Nanobody design against an NLP/P60 protein from Pelosinus

The target is an NLP/P60 protein from Pelosinus, or possibly one domain of it. The site is made mostly of strands and loops. Structures and outcomes here are all computed, and no binding has been measured.

Target sequence: MTIEELIKQVGKPYEQLDSNGKALGCLLPIYLLYPHLPRFDWPDNLGEYMRDMFKKHLQKIELEDIKEGDLLLIRLPFGLVHPAVYIGNDEVIDCMVETSLQKSRLGIYSRIEGVFRCQM

Starting nanobody sequence: QVQLVESGGGLVQAGGSLRLSCAASGSNVILELMGWYRQAPGKQRDFLAVIFKNGFTGYADSVKGRFTISRDNAKNTAYLQMNSLKVEDTAVYYCAATENLRSEDIYWGQGTQVTVSS

Co-folded model of the target and the binder:
């Protein structure tokens, strides 16, 4: 789907698993935009799995070169890793248990681990 | 103002078990994240485990299978069950918490000493 269509999905509820029992959760906006990325069972360490999946399937991008549709990995407290979709204007689409799918300002996050681009 | 108080630390022989508790007070909400770190002398503070309000957990590889985090939301309290303790588990153990997933503000306890003797 397009970025505009993704933005229209704001409010879509957080669900831990997809309809096939595969991991979803915070990956919801990533899979809405890039449904071809691999699905997997919920792993013991989701953050490490996401780092590995992004490195394997996506191109690492410098933060200065970020553009609409690029993916971020954000470091949260407690060693958690949080993915988000960059939508321009210092904004992202992300999904958390407490908020579900939402638009957020990128600037609320203090530590960006990396930026990644889907090659298409 | 959220305050975190750890308890349950002490001296234990290798192979033994301890259960740490972290009681949170001064919050009007159930804390989204509660977790445990430790710091051995001369080392950086290390992440050990985290538990979400909804019960999801995460562990550092070094303690997976030996340590279990749990919480009681009604009491705003987290627990760390530590089994099969080793001398290298000797450290000050810190409780940590945040009110939401986006917060840069992490509340810390004062720490409780765990000493594992051979």
């Amino acid at each position: 789907m397009t970025i505009e269509e993704l933005i229209k999905q704001v409010g879509k509820p957080y669900e831990q698993l997809d309809s096939n029992g595969k991991a979803l959760g915070c990956l919801l906006p990533i899979y809405l935009l890039y449904p071809h990325l691999p699905r997997f069972d919920w792993p013991d360490n989701l953050g490490e799995y996401m780092r590995d999946m992004f490195k394997k399937h996506l191109q690492k991008i410098e933060l200065e070169d970020i553009k609409e549709g690029d993916l971020l990995l954000i470091r949260l407290p407690f060693g958690l890793v949080h993915p988000a979709v960059y939508i321009g204007n210092d904004e992202v689409i992300d999904c958390m248990v407490e908020t579900s799918l939402q638009k957020s300002r990128l600037g609320i996050y203090s530590r960006i681990e990396g930026v990644f681009r889907c090659q298409m | 103002q959220v305050q975190l108080v750890e308890s349950g630390g002490g001296l234990v022989q290798a192979g033994g078990s301890l259960r740490l508790s972290c009681a949170a007070s001064g919050s009007n909400v159930i804390l989204e994240l509660m977790g445990w770190y430790r710091q051995a002398p001369g080392k950086q503070r290390d992440f050990l485990a985290v538990i979400f309000k909804n019960g999801f957990t995460g562990y550092a590889d070094s303690v997976k299978g030996r340590f279990t985090i749990s919480r009681d939301n009604a009491k705003n309290t987290a627990y760390l069950q530590m089994n099969s303790l080793k001398v290298e588990d000797t450290a000050v153990y810190y409780c940590a918490a945040t009110e939401n997933l986006r917060s840069e503000d992490i509340y810390w306890g004062q720490g409780t000493q765990v000493t594992v003797s051979s």

On the target, the site includes the stretch from Arg75 to Leu80, along with Met96 to Glu98, Ile108 to Arg111 and the loop around Asp44. Numbering is sequential along each chain and follows no antibody scheme. Every swap is in the binder, and each step is compared with the current lead, initially the starting nanobody, which has no reliable modelled pose.

The predicted effect of Leu101Met/Arg102Leu, both in CDR3, is neutral. The pair removes a positive charge, but neither version settles convincingly on the target, so there are no contacts to compare. The starting design stays.

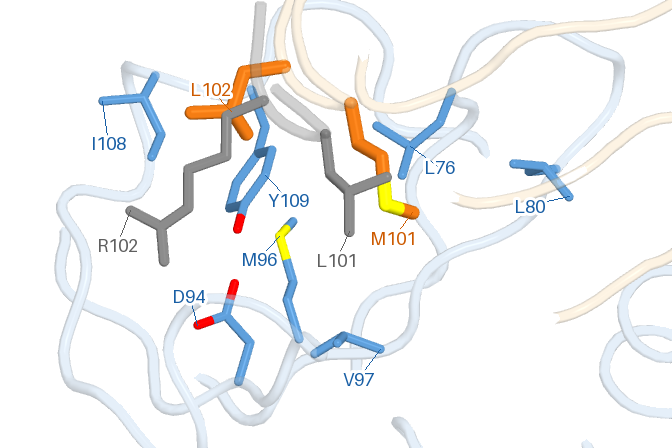
Leu101Met/Arg102Leu near target Leu76, Met96, Ile108 and Tyr109, with old side chains in gray, new ones in orange and target residues in blue. Each close-up shows one of several predicted models, with close polar atoms joined by dashes; the discussion ignores those that don't recur across predictions.

The binder is next altered by Leu33Trp/Thr98Ile, in CDR1 and CDR3. Its predicted grip is thereby loosened. Both side chains grow, but the placement remains too uncertain to explain the loss, and the pair is dropped.

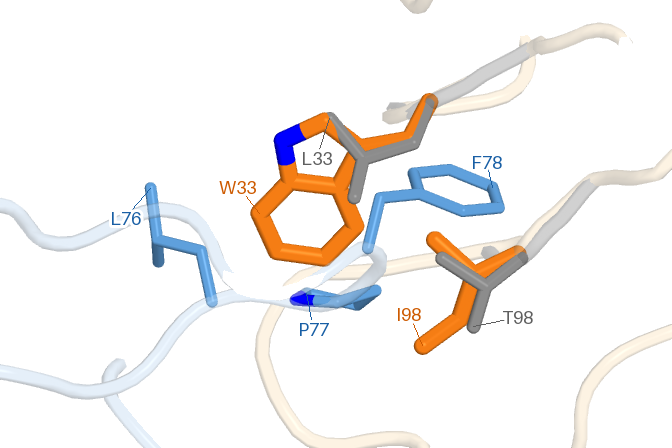
Leu33Trp/Thr98Ile near target Leu76, Pro77 and Phe78, with the old binder overlaid on the new pose.

Were the binder to take on Ala96Trp/Arg102Ile, the predicted result would be a loss of binding. This adds hydrophobic bulk to CDR3, again without a dependable pose to interpret. Neither swap is kept.

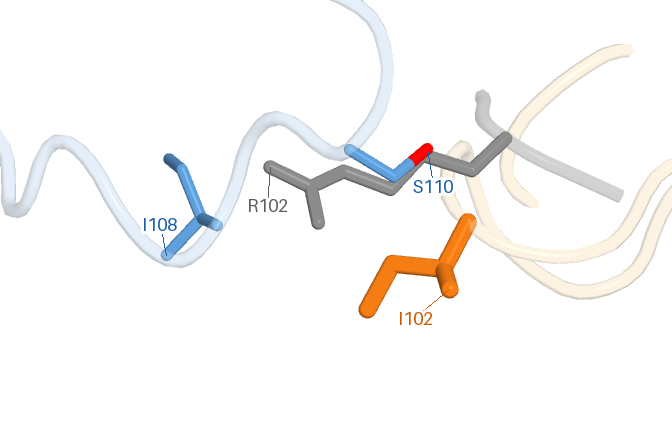
Arg102Ile near target Ile108 and Ser110, with the old binder overlaid on the new pose.

The effect of Asn54Ser/Ile106Leu on predicted binding is an improvement. A credible pose now appears. Ser54 in CDR2 rests against target Val97 and hydrogen-bonds to Glu98 through both backbone and side chain, while Leu106 in CDR3 lies against target Phe78. A small hydroxyl group suits a carboxylate and leucine suits an aromatic ring, so either swap could be responsible. This becomes the current lead.

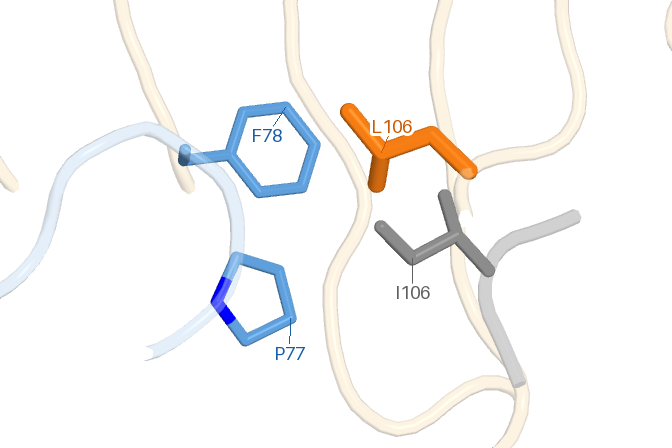
Ile106Leu beside target Pro77 and Phe78.

The next step introduces Leu33Lys/Leu106Asn. The modelled grip is greatly loosened, and the pose becomes unreliable again. In the current lead, Leu33 covers target Pro77 and Phe78, and Leu106 also meets Phe78. Charged and polar groups are probably poor partners for these nonpolar rings. Both leucines stay.

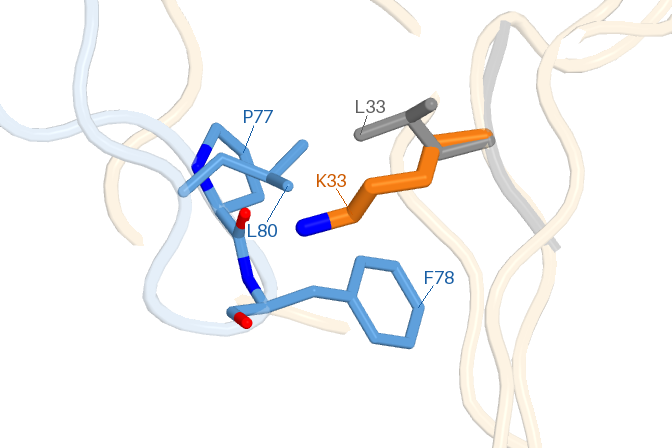
Leu33Lys near target Pro77, Phe78 and Leu80, with the variant overlaid on the earlier pose.

Were the binder to take on Met34Tyr/Leu106Met, the expected result would be weaker binding. Position 34 in CDR1 only grazes target Phe78 with either side chain, and Met106 meets that ring as leucine did. Elsewhere, binder Arg102 stops packing against target Tyr109. The contacts at the swapped positions do not explain the loss, and the pair is discarded.

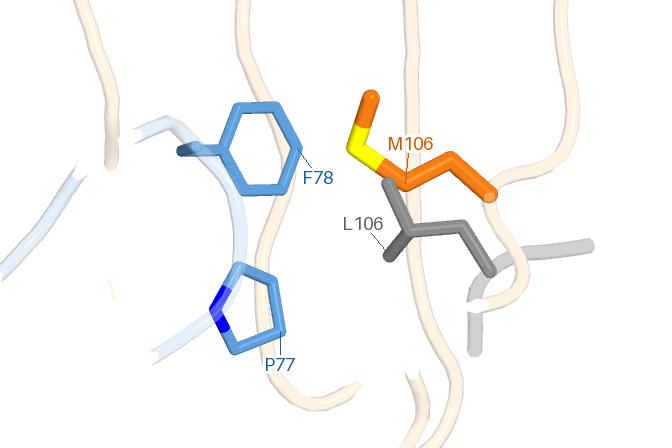
Leu106Met beside target Pro77 and Phe78.

The predicted effect of Gly58Val/Arg102His, judged against the current lead, is an improvement. Gly58 in CDR2 had no lasting contact, whereas valine reaches target Leu80, plausibly adding hydrophobic burial. His102 lies against target Ile108 and Tyr109 as arginine did. It gives up the hydrogen bond to Tyr109 and bonds backbone to backbone with Ser110. Although binder Leu101 eases off target Met96, both swaps are carried forward.

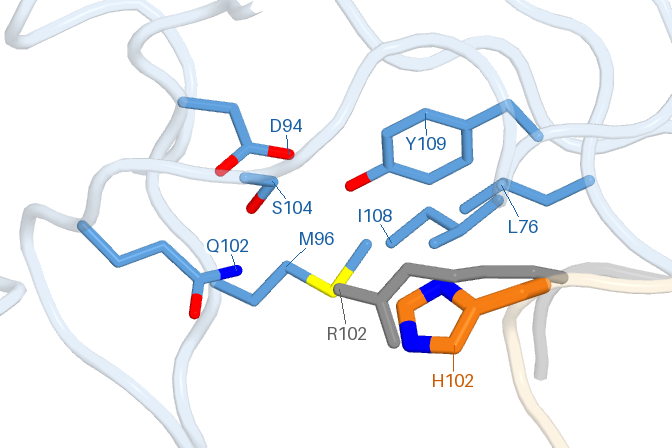
Arg102His among target residues including Met96, Ile108 and Tyr109.

The binder is then altered by Phe56Trp/Leu101Pro. Its predicted grip stays about as it was. Phe56 in CDR2 only brushed target Tyr14, Gln16, Trp42 and Val97, while the larger tryptophan sits firmly on Val97. Pro101, like leucine, only skims target Leu76 and Pro77. Binder Val50 loses its contact with target Leu80, perhaps offsetting any gain, and the current lead stands.

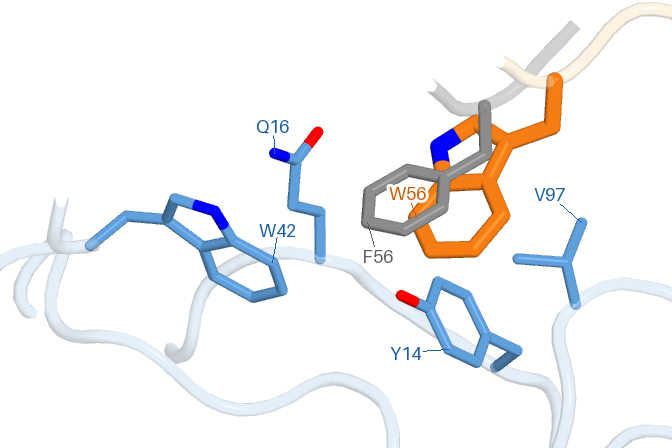
Phe56Trp near target Tyr14, Gln16, Trp42 and Val97.

With Lys53Tyr/Leu106Ile, the predicted result would be a loss of binding. Lys53 in CDR2 was only just touching target Glu98, and tyrosine finds no stable partner. Ile106 loses target Phe78, suggesting that leucine's branch, farther from the backbone, reaches the ring better. Binder Leu101 regains target Met96, but contacts with Pro77, Leu80 and the Ser110 backbone are shed. The pair is dropped.

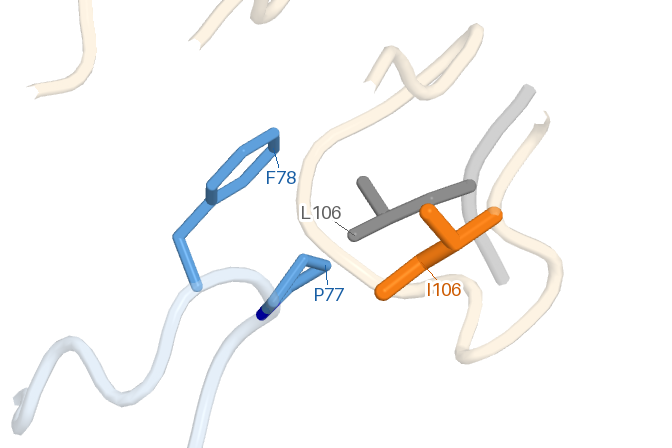
Leu106Ile beside target Pro77 and Phe78.

The effect of Leu101Ile/Ser103Gln on computed binding is an improvement. Both CDR3 positions had only glancing contacts. Ile101 now nestles against target Leu76, and the longer Gln103 hydrogen-bonds to the backbone of target Ile108. Binder Leu106 and Asp61 gain contact with target Pro77 and Asp44 respectively, while some packing on Leu80 and Arg111 goes. Better reach from CDR3 may account for the gain, and this becomes the current lead.

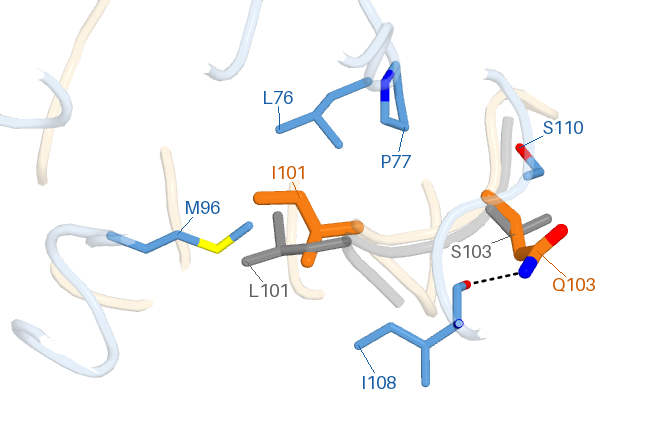
Leu101Ile/Ser103Gln near target Leu76, Pro77, Met96, Ile108 and Ser110.

The following step brings Val29Gly/Glu104Leu. The modelled grip is essentially unchanged. Position 29 in CDR1 stays off the target. Glu104 in CDR3 formed salt bridges with target Arg75 and Arg111 and a backbone hydrogen bond to Ser110, and leucine trades these for packing against both arginines, Leu76 and Pro77. Binder Gln103 also loses its hydrogen bond. The exchange seems roughly even, and it is not adopted.

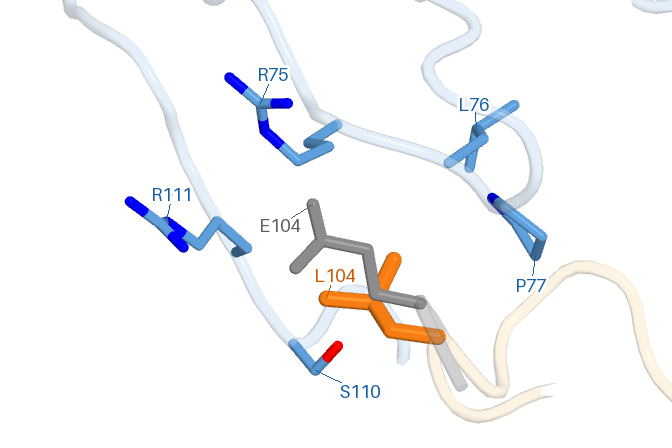
Glu104Leu near target Arg75, Leu76, Pro77, Ser110 and Arg111.

Were the binder to take on Leu33Val/Val58Ala, the predicted result would be a large loss of binding. Val33 keeps target Phe78 but loses Pro77, and Ala58 no longer reaches Leu80. CDR3 also loses its hydrogen bonds to target Ile108 and Ser110. The shorter side chains probably leave the hydrophobic patch underfilled, though their shares cannot be separated. Leu33 and Val58 remain.

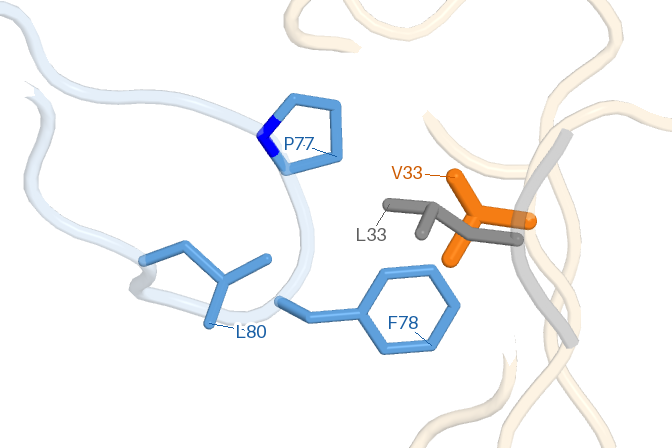
Leu33Val near target Pro77, Phe78 and Leu80.

The predicted effect of Gln103Lys/Glu104Leu is neutral. Lys103 gives up the hydrogen bond to target Ile108 and merely brushes Pro77 and Ser110. Leu104 again replaces the salt bridges with broad packing, from target Arg75 to Pro77 and across Ser110 and Arg111. Polar losses and nonpolar gains appear to balance, so the current lead is retained.

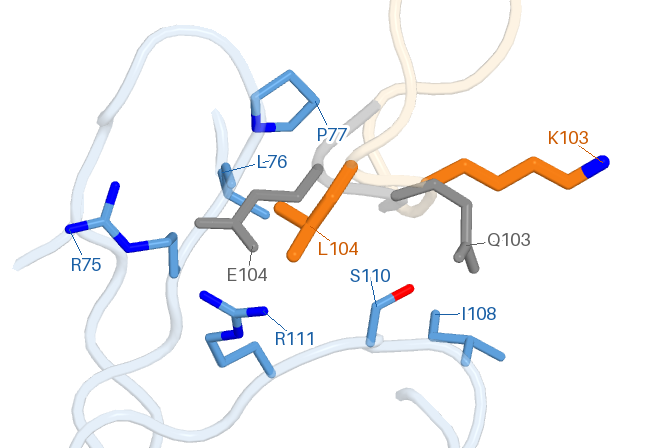
Gln103Lys/Glu104Leu near target Arg75, Leu76, Pro77, Ile108, Ser110 and Arg111.

The binder is altered by Phe52Leu/Phe56Leu/Gln103Ile. Its predicted grip is thereby loosened. Phe52 in CDR2 spanned target Leu80 and Val97, whereas leucine scarcely reaches Leu80. Position 56 shifts from target Val97 to Trp42, and Ile103 cannot make glutamine's hydrogen bond. Binder Ser54 also loses its side-chain bond to target Glu98. The broad aromatic rings may seat CDR2 better, and all three swaps are dropped.

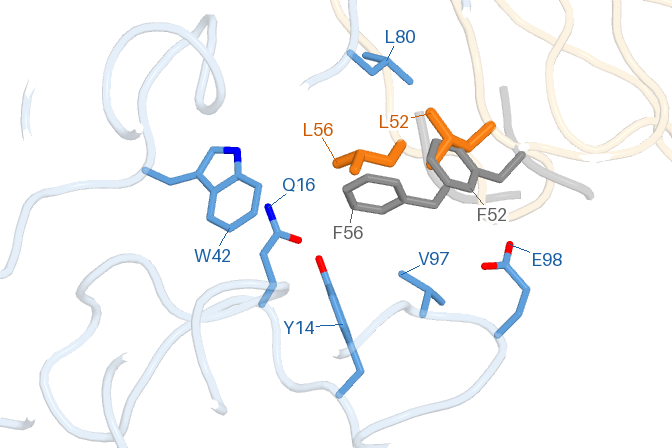
Phe52Leu/Phe56Leu near target Trp42, Leu80, Val97 and Glu98.

Were the binder to take on Glu32Asp/Thr57Ala/Glu104Leu, the expected result would be an improvement in binding. Positions 32 in CDR1 and 57 in CDR2 have no persistent contact before or after. Leu104 once more trades salt bridges for packing on target Arg75, Leu76, Pro77 and Arg111. Binder Val50 regains target Leu80 and framework Lys64 bonds to the backbone of target Asp44, while Gln103 loses its hydrogen bond. Since Glu104Leu was neutral with other partners, the other two swaps may help indirectly, though no direct contact shows how. All three enter the current lead.

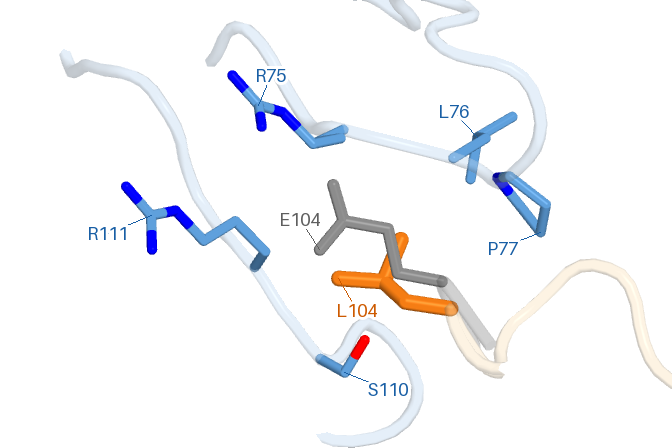
Glu104Leu beside target Arg75, Leu76, Pro77, Ser110 and Arg111.

The predicted effect of Gly35Ser/His102Phe is a large reduction in binding. Ser35 in CDR1 presses on target Phe78, which glycine hardly touched, and Phe102 keeps histidine's contacts with target Ile108, Tyr109 and Ser110. Binder Phe47 loses target Phe78, Leu104 loses Arg75, and Lys64 loses its backbone bond to Asp44. Serine may crowd the Phe78 ring, but the swap at 102 could also be responsible. Neither is kept.

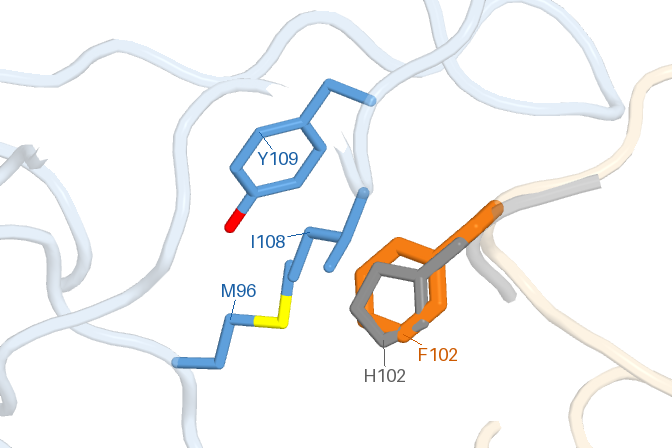
His102Phe near target Met96, Ile108 and Tyr109.

The binder is altered by Leu33Phe/Lys53Arg. Its modelled grip is loosened sharply. Phe33 keeps target Pro77 and Phe78 and adds Leu80, while Arg53, like lysine, only grazes target Glu98. The contacts do not explain the drop, although the rigid ring may fit poorly where leucine sat. The pair is discarded.

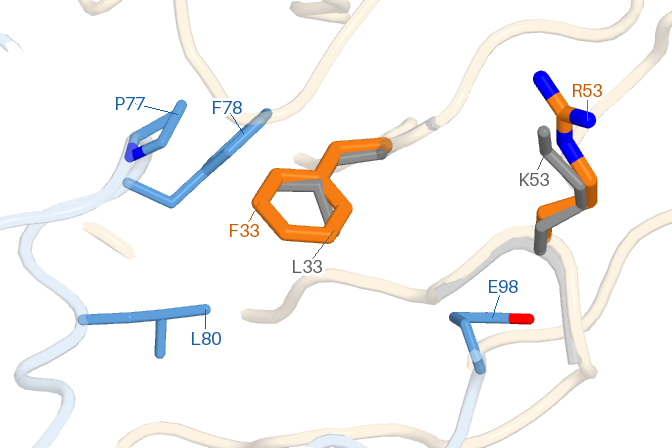
Leu33Phe/Lys53Arg near target Pro77, Phe78, Leu80 and Glu98.

With Asn28Pro/Val29Gly/Lys53Val, no real change in binding is predicted. The two CDR1 positions remain away from the target, and Val53 touches target Glu98 as lightly as lysine did. The positive charge there appears dispensable, and the current lead stands.

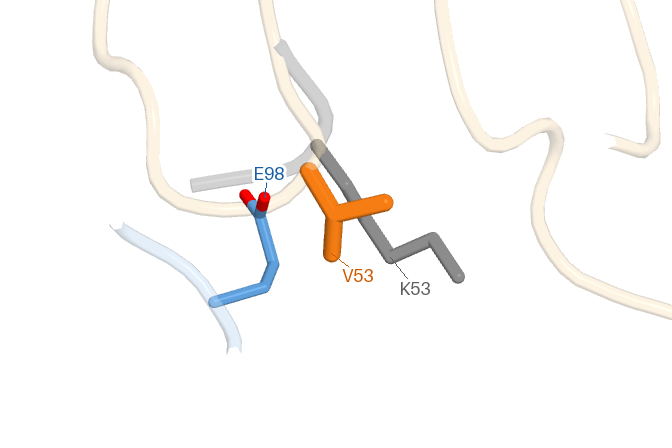
Lys53Val beside target Glu98.

The best design overall carries Glu32Asp/Asn54Ser/Thr57Ala/Gly58Val/Leu101Ile/Arg102His/Ser103Gln/Glu104Leu/Ile106Leu. Its predicted binding is far better than that of the start, with moderate confidence in the modelled interface.

Final sequence: QVQLVESGGGLVQAGGSLRLSCAASGSNVILDLMGWYRQAPGKQRDFLAVIFKSGFAVYADSVKGRFTISRDNAKNTAYLQMNSLKVEDTAVYYCAATENIHQLDLYWGQGTQVTVSS

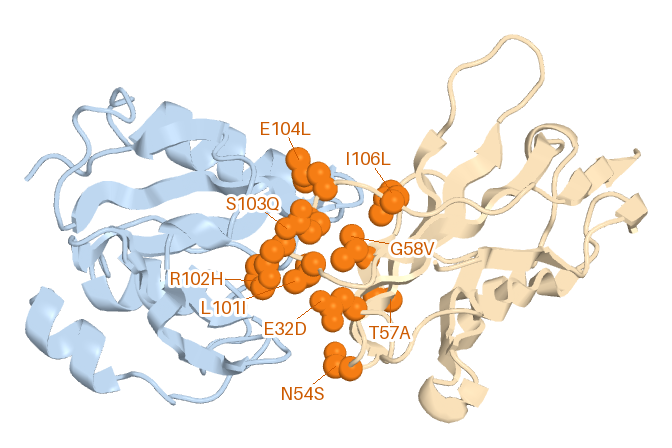
The whole final complex, with the target in pale blue, the binder in pale orange and side chains that differ from the start as orange spheres.

The predictions favor a close hydrophobic fit around target Pro77, Phe78 and Leu80. Binder Leu33, Tyr37, Phe47, Val50, Ala96 and Leu106 surround Phe78, Thr98 meets Pro77, and Val58 reaches Leu80. In CDR2, they favor aromatic rings at 52 and 56 over target Val97 and a small hydrogen-bonding serine at 54 for Glu98. In CDR3, they favor Ile101 on target Leu76, His102 on Ile108 and Tyr109, and Leu104 between the target's arginines, where glutamate does about as well. Framework Lys64 adds a salt bridge to target Asp44.

The predictions argue against smaller, aromatic or charged replacements for Leu33, against replacing Leu106 or shortening Val58, and against enlarging Gly35 and His102 together. Because swaps were tested in groups, each preference is an inference. Extra contacts alone do not ensure better predicted binding, and the fit around Phe78 appears to matter more than added bulk.